The target is a cyclophilin TM1367-like domain-containing protein from Candidatus Bathyarchaeota.

Target sequence: MAEGEFVRFLAPRSIDAIIRKLPVEGRAALYKEEVYFEIPVRLGKEKAKSTLEEGTIAFWPMGSALCIFFGKSQPYSPVNILGKITKNLKIFKKVKSGDTIKVELIS

Starting nanobody, numbered sequentially along the chain: QVQLVESGGGLVQPGGSLRLSCAASRSISNLIFIGWYRQAPGKERESVASHLTFGSPRYADSVKGRFTISRDNAKNTVYLQMNSLKPEDTAVYYCTTLLEDEDGLSWGQGTQVTVSS

Modelled complex:
């Protein structure tokens, strides 16, 4: 189990919309060192970036997906930055294609 | 990097149907993402339909219920079935894919769809 933090200032509309839908779950699609899974939220770009740090939690508008960046790979299209994984980032190296990922609030 | 060639566009009357094809130059069995985008003159390119692997097909509100995305891995082809076409659907339509073993998205050259009386 990993833990992360949203930083509302980074993408307030995206984060508010996503939090309203928690808990969510999806099946992982792997690309490079990135995990993508679809969530039931429709959002456009919001302060979207194409360069980000390892451990970033983002939203990918093209795929309507949450993304976890657990290596050095960069997004191939702009993503809304939501926050960072704060605990147990390395668990994402063990995620396999099709695995279920659940996201829920812990506070 | 896969080459994508769109076809099936043309001139159609309102209420008509078209089926767009996006032929890939290699196997697409390892697709992560497929999408159809469109761009009308003077407008930005917009998403029409998309499908992330393991997700559900997604559609723009303006086309929901009228358009269907699909694929045929045996033919290395992605499709967009367009029904009940309207003049506002007039645009160049592009397909895009992300394959597991490639670097970034691939885009086709586009096919023109014109809906006019």
């Amino acid at each position: 189990m990993a833990e992360g933090e949203f930083v509302r200032f980074l993408a307030p509309r995206s984060i508010d919309a996503i939090i309203r839908k928690l808990p969510v779950e999806g099946r992982a699609a792997l690309y490079k060192e990135e995990v993508y899974f679809e969530i039931p939220v429709r959002l456009g770009k919001e302060k979207a970036k194409s360069t980000l740090e390892e451990g970033t939690i983002a939203f990918w508008p093209m795929g309507s997906a949450l993304c976890i960046f657990f290596g050095k790979s960069q997004p191939y299209s702009p993503v809304n930055i939501l926050g960072k994984i704060t605990k147990n980032l390395k668990i994402f190296k063990k995620v396999k294609s099709g695995d279920t990922i659940k996201v829920e609030l812990i506070s | 990097q896969v080459q994508l060639v769109e076809s099936g566009g043309g001139l159609v009357q309102p209420g008509g149907s078209l089926r767009l094809s996006c032929a890939a130059s290699r196997s697409i069995s390892n697709l992560i993402f497929i999408g159809w985008y469109r761009q009308a003159p003077g407008k930005e390119r917009e998403s029409v339909a998309s499908h992330l692997t393991f997700g559900s097909p997604r559609y723009a509100d303006s086309v929901k219920g009228r358009f269907t995305i699909s694929r045929d891995n045996a033919k290395n082809t992605v499709y967009l079935q367009m029904n009940s076409l309207k003049p506002e659907d007039t645009a160049v339509y592009y397909c895009t894919t992300l394959l597991e073993d490639e670097d970034g998205l691939s885009w086709g050259q586009g096919t023109q769809v014109t809906v006019s009386s």

All structures and binding outcomes here are computed predictions, not measurements.

## Variant 1: L52H

Problem: Can histidine replace the binder's Leu52 in CDR2?

Solution: L52H is predicted to be very damaging. Leu52 rests against target Phe37 and Glu38, and with histidine the nanobody has no reliable pose. A polar ring may suit this spot poorly.

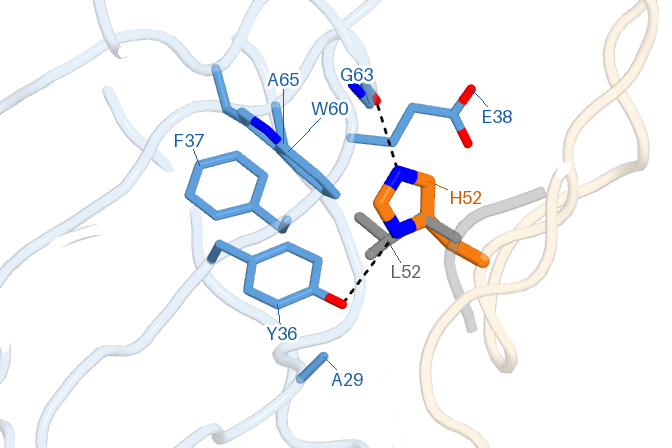
L52H near target Phe37, Glu38 and Trp60, with the old side chain gray, the new one orange and target residues blue. Dashes in these pictures mark polar contacts in a single prediction; the text counts only contacts that most of the models share.

## Variant 2: L98F+G104D

Problem: What does L98F+G104D do in CDR3?

Solution: The variant is predicted to bind far more weakly. Both original residues meet target Tyr31, Leu98 by packing and Gly104 by a backbone hydrogen bond. The model cannot place the variant with confidence, and either added bulk or added charge could be responsible.

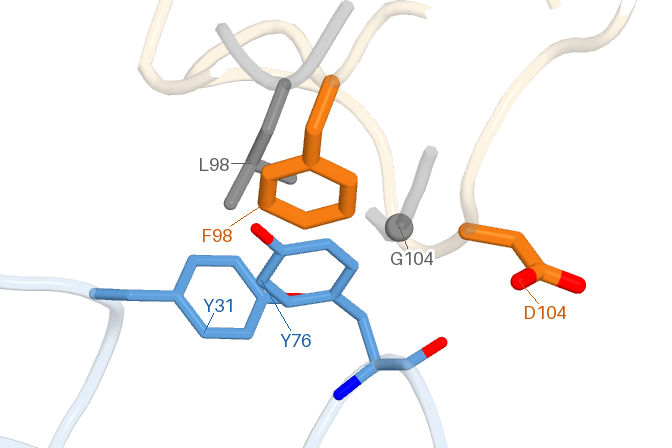
L98F+G104D beside target Tyr31 and Tyr76.

## Variant 3: I32D

Problem: How does I32D, an acid in CDR1, fare?

Solution: It is expected to hurt badly. Ile32 lies against target Tyr31, whereas aspartate leaves the binding mode uncertain. A short, charged side chain is probably a poor partner for that aromatic ring.

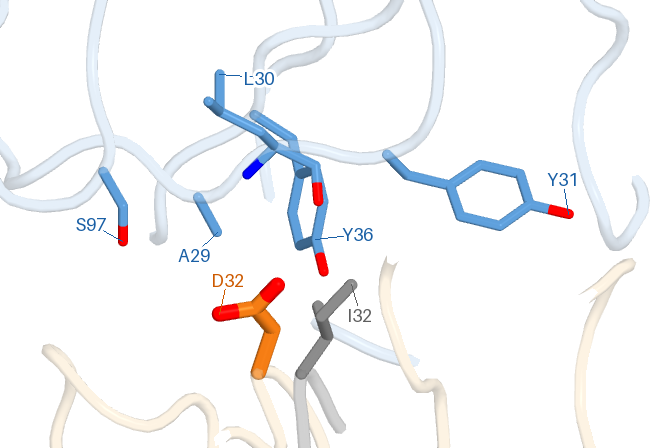
I32D near target Leu30, Tyr31 and Tyr36.

## Variant 4: Y59H+L99G

Problem: What follows from Y59H+L99G, in CDR2 and CDR3?

Solution: Weaker binding is predicted. Position 59 keeps its backbone hydrogen bond to target Arg42, and position 99 still grazes target Tyr31. Binder Phe33 loses contact with target Gly63, hinting at an indirect effect of either substitution.

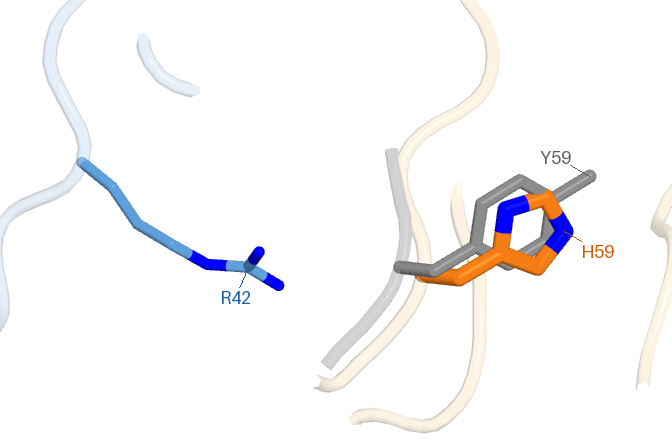
Y59H beside target Arg42.

## Variant 5: L52E

Problem: Does glutamate suit binder position 52?

Solution: L52E is predicted to be severely damaging. Leucine's packing against target Phe37 and Glu38 gives way to an uncertain pose. Repulsion from Glu38 may contribute, but histidine's result suggests that losing the hydrophobic side chain matters in itself.

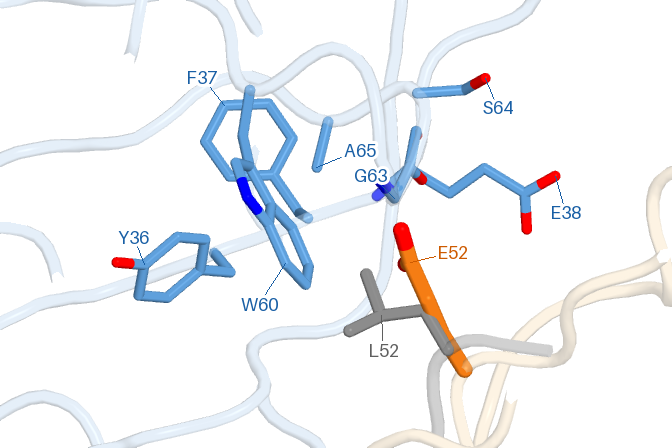
L52E, laid onto the earlier design's pose, near target Phe37, Glu38 and Trp60.

## Variant 6: I34M+E102D

Problem: What comes of I34M+E102D, in CDR1 and CDR3?

Solution: This variant is predicted to bind more tightly and becomes the incumbent, the best design so far. Position 34 has no stable target contact before or after, and Asp102 retains glutamate's backbone hydrogen bond to target Tyr31. The contacts do not explain the gain.

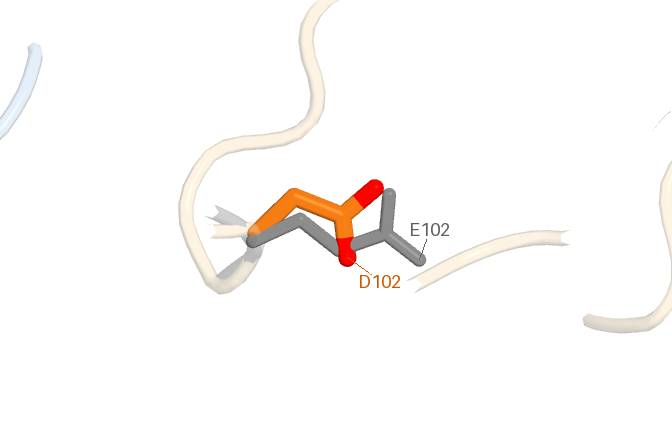
E102D, with no target residue close enough to draw.

## Variant 7: F54G+S56T

Problem: How does CDR2 respond to F54G+S56T?

Solution: The pair is expected to hurt greatly. Phe54 covers target Arg27, Ala28, Ser97 and Gly98, while glycine only brushes Arg27. Thr56 adds a hydrogen bond to target Glu38. The missing ring is the likelier cause, though this variant cannot separate the two.

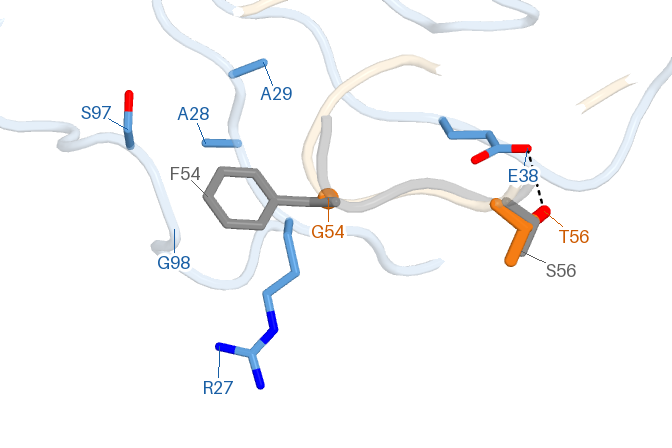
F54G+S56T with target Arg27, Ala28, Glu38, Ser97 and Gly98.

## Variant 8: S56T

Problem: What does S56T do alone?

Solution: It is predicted to be advantageous and is carried forward. Thr56 keeps serine's backbone hydrogen bond to target Glu38 and adds another bond to it, perhaps because the branched side chain steadies its hydroxyl. Binder Arg58 also gains a hydrogen bond to target Ser64. The previous loss therefore points to F54G.

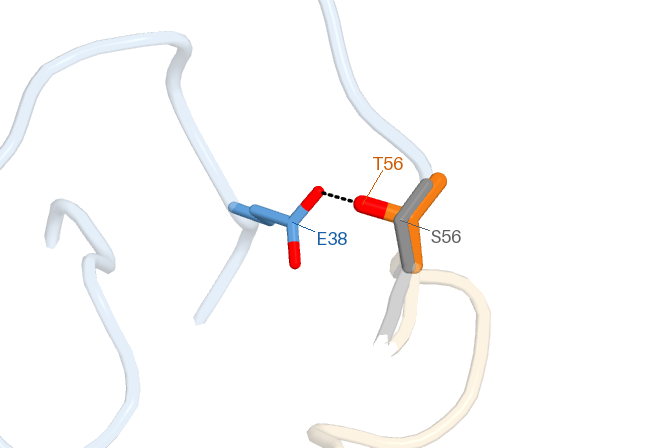
S56T beside target Glu38.

## Variant 9: T53R+P57I

Problem: What happens with T53R+P57I in CDR2?

Solution: Tighter binding is predicted, making this the incumbent. Arg53 skims target Ala29, as threonine does, and also Ser97. Neither residue at 57 makes a lasting contact. Binder Leu52 loses its packing with target Phe37, and binder Tyr59 its bond to target Arg42, so the contacts leave the improvement unexplained.

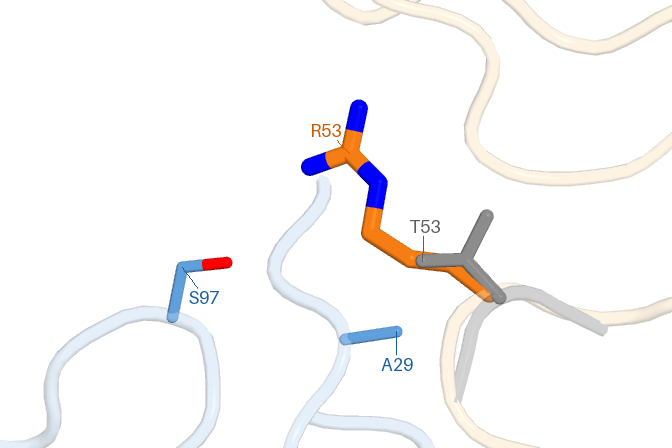
T53R near target Ala29 and Ser97.

## Variant 10: E100K

Problem: Does reversing a CDR3 charge with E100K matter?

Solution: It is predicted to be tolerated, with little change, and the incumbent stays. Both residues only graze target Tyr31, so charge here seems unimportant.

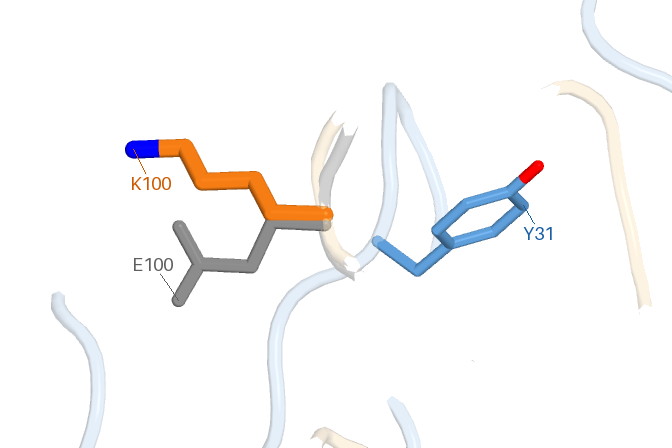
E100K near target Tyr31.

## Variant 11: D103N

Problem: What about neutralizing a CDR3 charge with D103N?

Solution: The substitution is expected to help and joins the incumbent. Asp103 forms a salt bridge with target Lys32; Asn103 hydrogen-bonds to that lysine and also packs against target Tyr76. A neutral amide may sit more comfortably beside the ring.

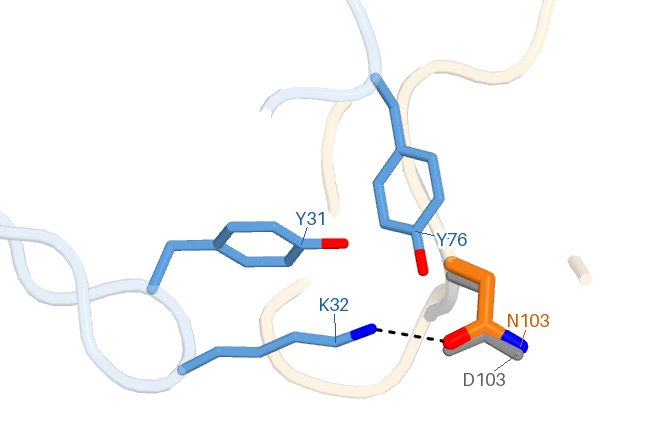
D103N with target Tyr31, Lys32 and Tyr76.

## Variant 12: N103G

Problem: Can glycine serve at binder position 103?

Solution: The N103G variant is predicted to bind more weakly. Glycine makes a backbone hydrogen bond to target Tyr31, which apparently does not repay the loss of asparagine's contacts with target Lys32 and Tyr76.

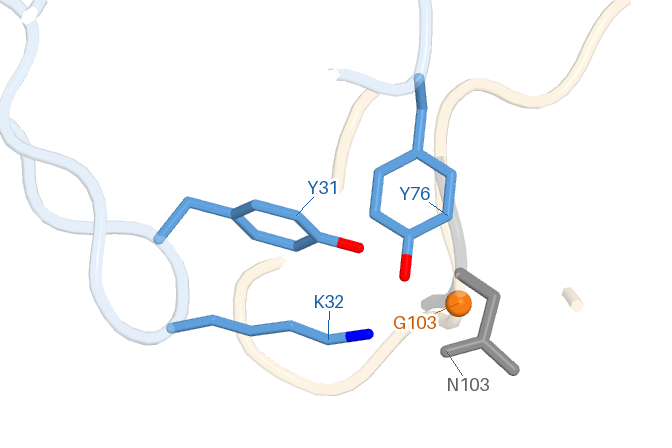
N103G with target Tyr31, Lys32 and Tyr76.

## Variant 13: R58K

Problem: How does lysine compare with the binder's Arg58 in CDR2?

Solution: Predicted binding is about the same, and R58K is not adopted. Lysine gives up arginine's hydrogen bonds to target Ser64 and the Val41 backbone, but packs against target Glu38 and keeps that salt bridge. The positive charge may be what counts.

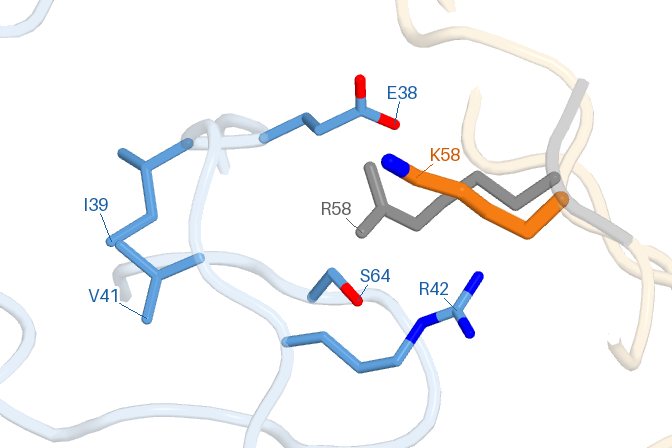
R58K near target Glu38, Val41 and Ser64.

## Variant 14: S50W

Problem: What does S50W bring to CDR2?

Solution: It is predicted to be highly damaging. Ser50 lightly touches target Met62, and tryptophan finds no steady contact. Binder Arg58 also loses its bond to the target's Val41 backbone and its packing with Ser64, suggesting that the large ring displaces its neighbors.

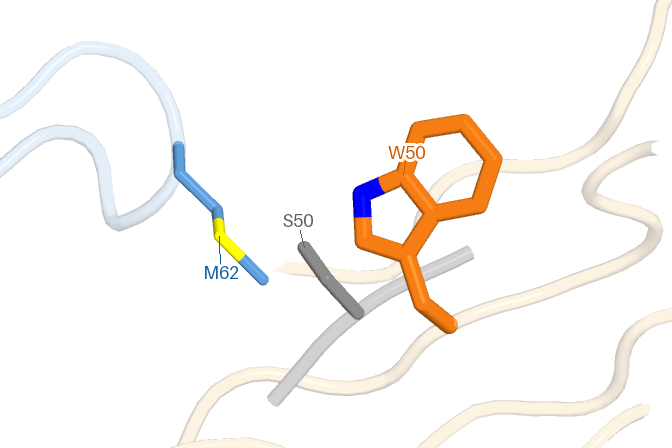
S50W beside target Met62.

## Variant 15: T56F+L105T

Problem: How does T56F+L105T, spanning CDR2 and CDR3, fare?

Solution: Much weaker binding is predicted. Phe56 retains only the backbone hydrogen bond to target Glu38, and Thr105 touches target Tyr76 in place of leucine's partners, Trp60 and Met62. The lost hydroxyl bond, the lost hydrophobic packing or both could be responsible.

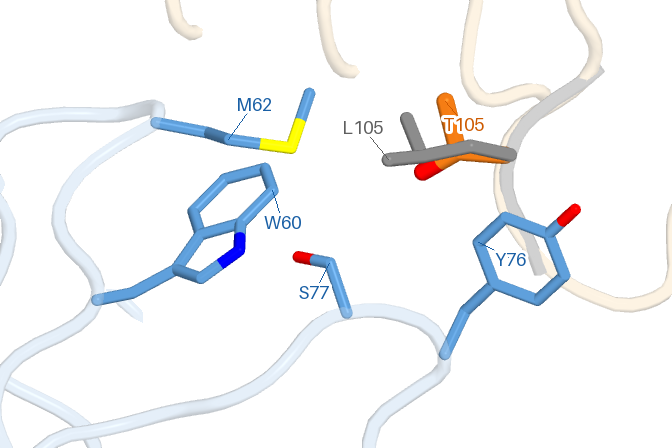
L105T near target Trp60, Met62 and Tyr76.

## Variant 16: L52S+G55D

Problem: What is the effect of L52S+G55D in CDR2?

Solution: It is expected to hurt severely. In the incumbent, Leu52 packs against target Glu38 and Gly55 just reaches it; the variant has no dependable pose. This fits the other polar replacements of Leu52, although an acid at 55 could also repel Glu38.

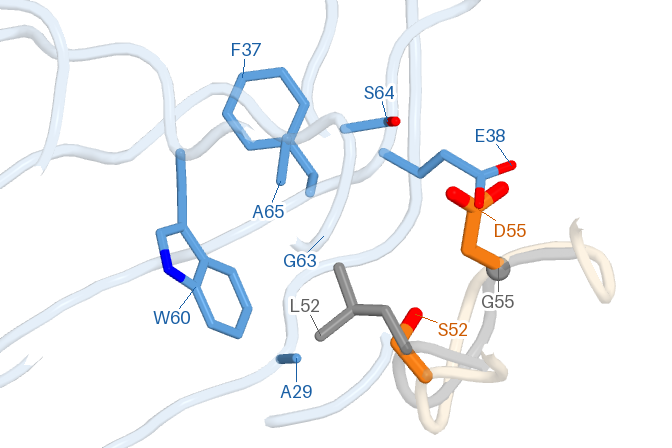
L52S+G55D, laid onto the earlier design's pose, near target Phe37, Glu38 and Trp60.

## Variant 17: F33I+R58S

Problem: Where does F33I+R58S, in CDR1 and CDR2, lead?

Solution: The variant is predicted to bind far more weakly. It removes Phe33's ring from target Trp60, Met62 and Gly63, along with Arg58's salt bridge to target Glu38, and no convincing complex emerges. Neither substitution can be singled out.

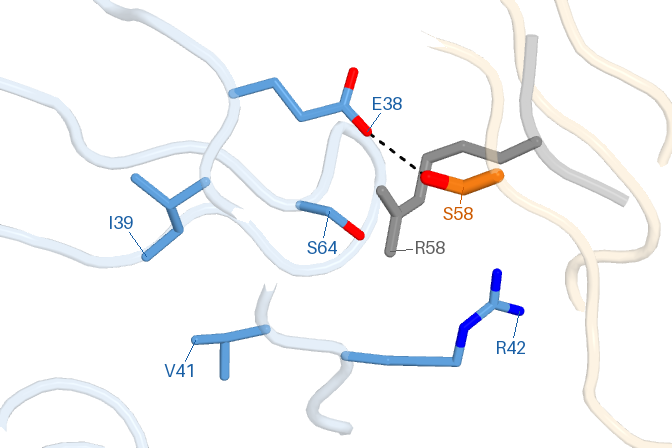
R58S near target Glu38, Val41 and Ser64.

## Variant 18: I32W+F54Y

Problem: What results from I32W+F54Y, in CDR1 and CDR2?

Solution: The pair is predicted to be strongly damaging. Trp32 keeps isoleucine's contact with target Tyr31, adds Ala29, Leu30, Tyr36 and Trp60, and hydrogen-bonds to the Leu30 backbone. Tyr54 keeps phenylalanine's contacts except target Ala28. These changes do not readily explain the loss, and more contacts need not mean a better fit.

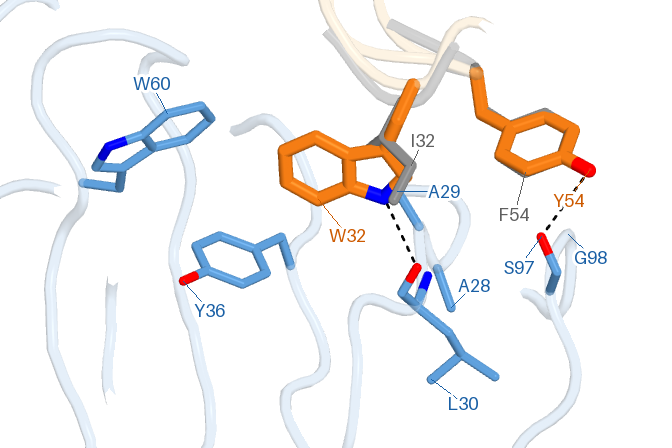
I32W+F54Y with target Ala28, Leu30, Tyr36, Trp60 and Ser97.

## The final design

The best design is variant 11, carrying I34M+T53R+S56T+P57I+E102D+D103N. It is predicted to bind far more tightly than the starting nanobody, with a confidently modelled interface.

Final sequence: QVQLVESGGGLVQPGGSLRLSCAASRSISNLIFMGWYRQAPGKERESVASHLRFGTIRYADSVKGRFTISRDNAKNTVYLQMNSLKPEDTAVYYCTTLLEDDNGLSWGQGTQVTVSS

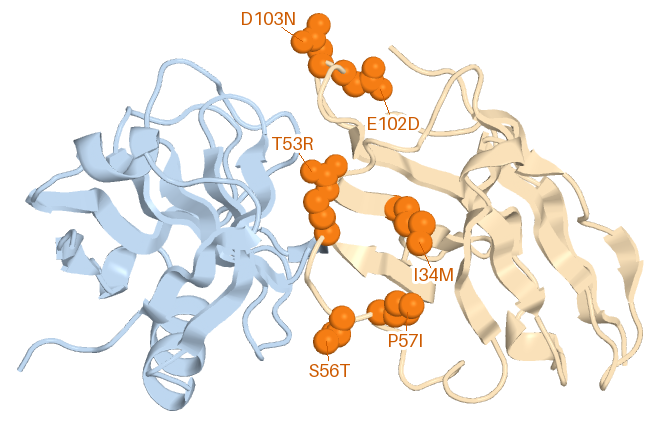
The final complex, with the target pale blue, the binder pale orange and side chains that differ from the start as orange spheres.

## What this target wants

The predictions favor hydrophobic side chains at binder positions 32 and 52, against target Tyr31 and Glu38 respectively, and phenylalanine at 54 over the target patch around Arg27 and Gly98. Binder Phe33 and Leu105 cover target Trp60 and Met62, while Leu98 and the backbone at 102 and 104 engage target Tyr31, though these positions are only tested in paired substitutions.

Among polar contacts, the predictions favor threonine at 56 and arginine or lysine at 58, both facing target Glu38, and asparagine at 103 for target Lys32 and Tyr76.

They disfavor polar or charged residues at 52, aspartate at 32, glycine at 54 or 103, tryptophan at 50, and enlarging 32 and 54 together.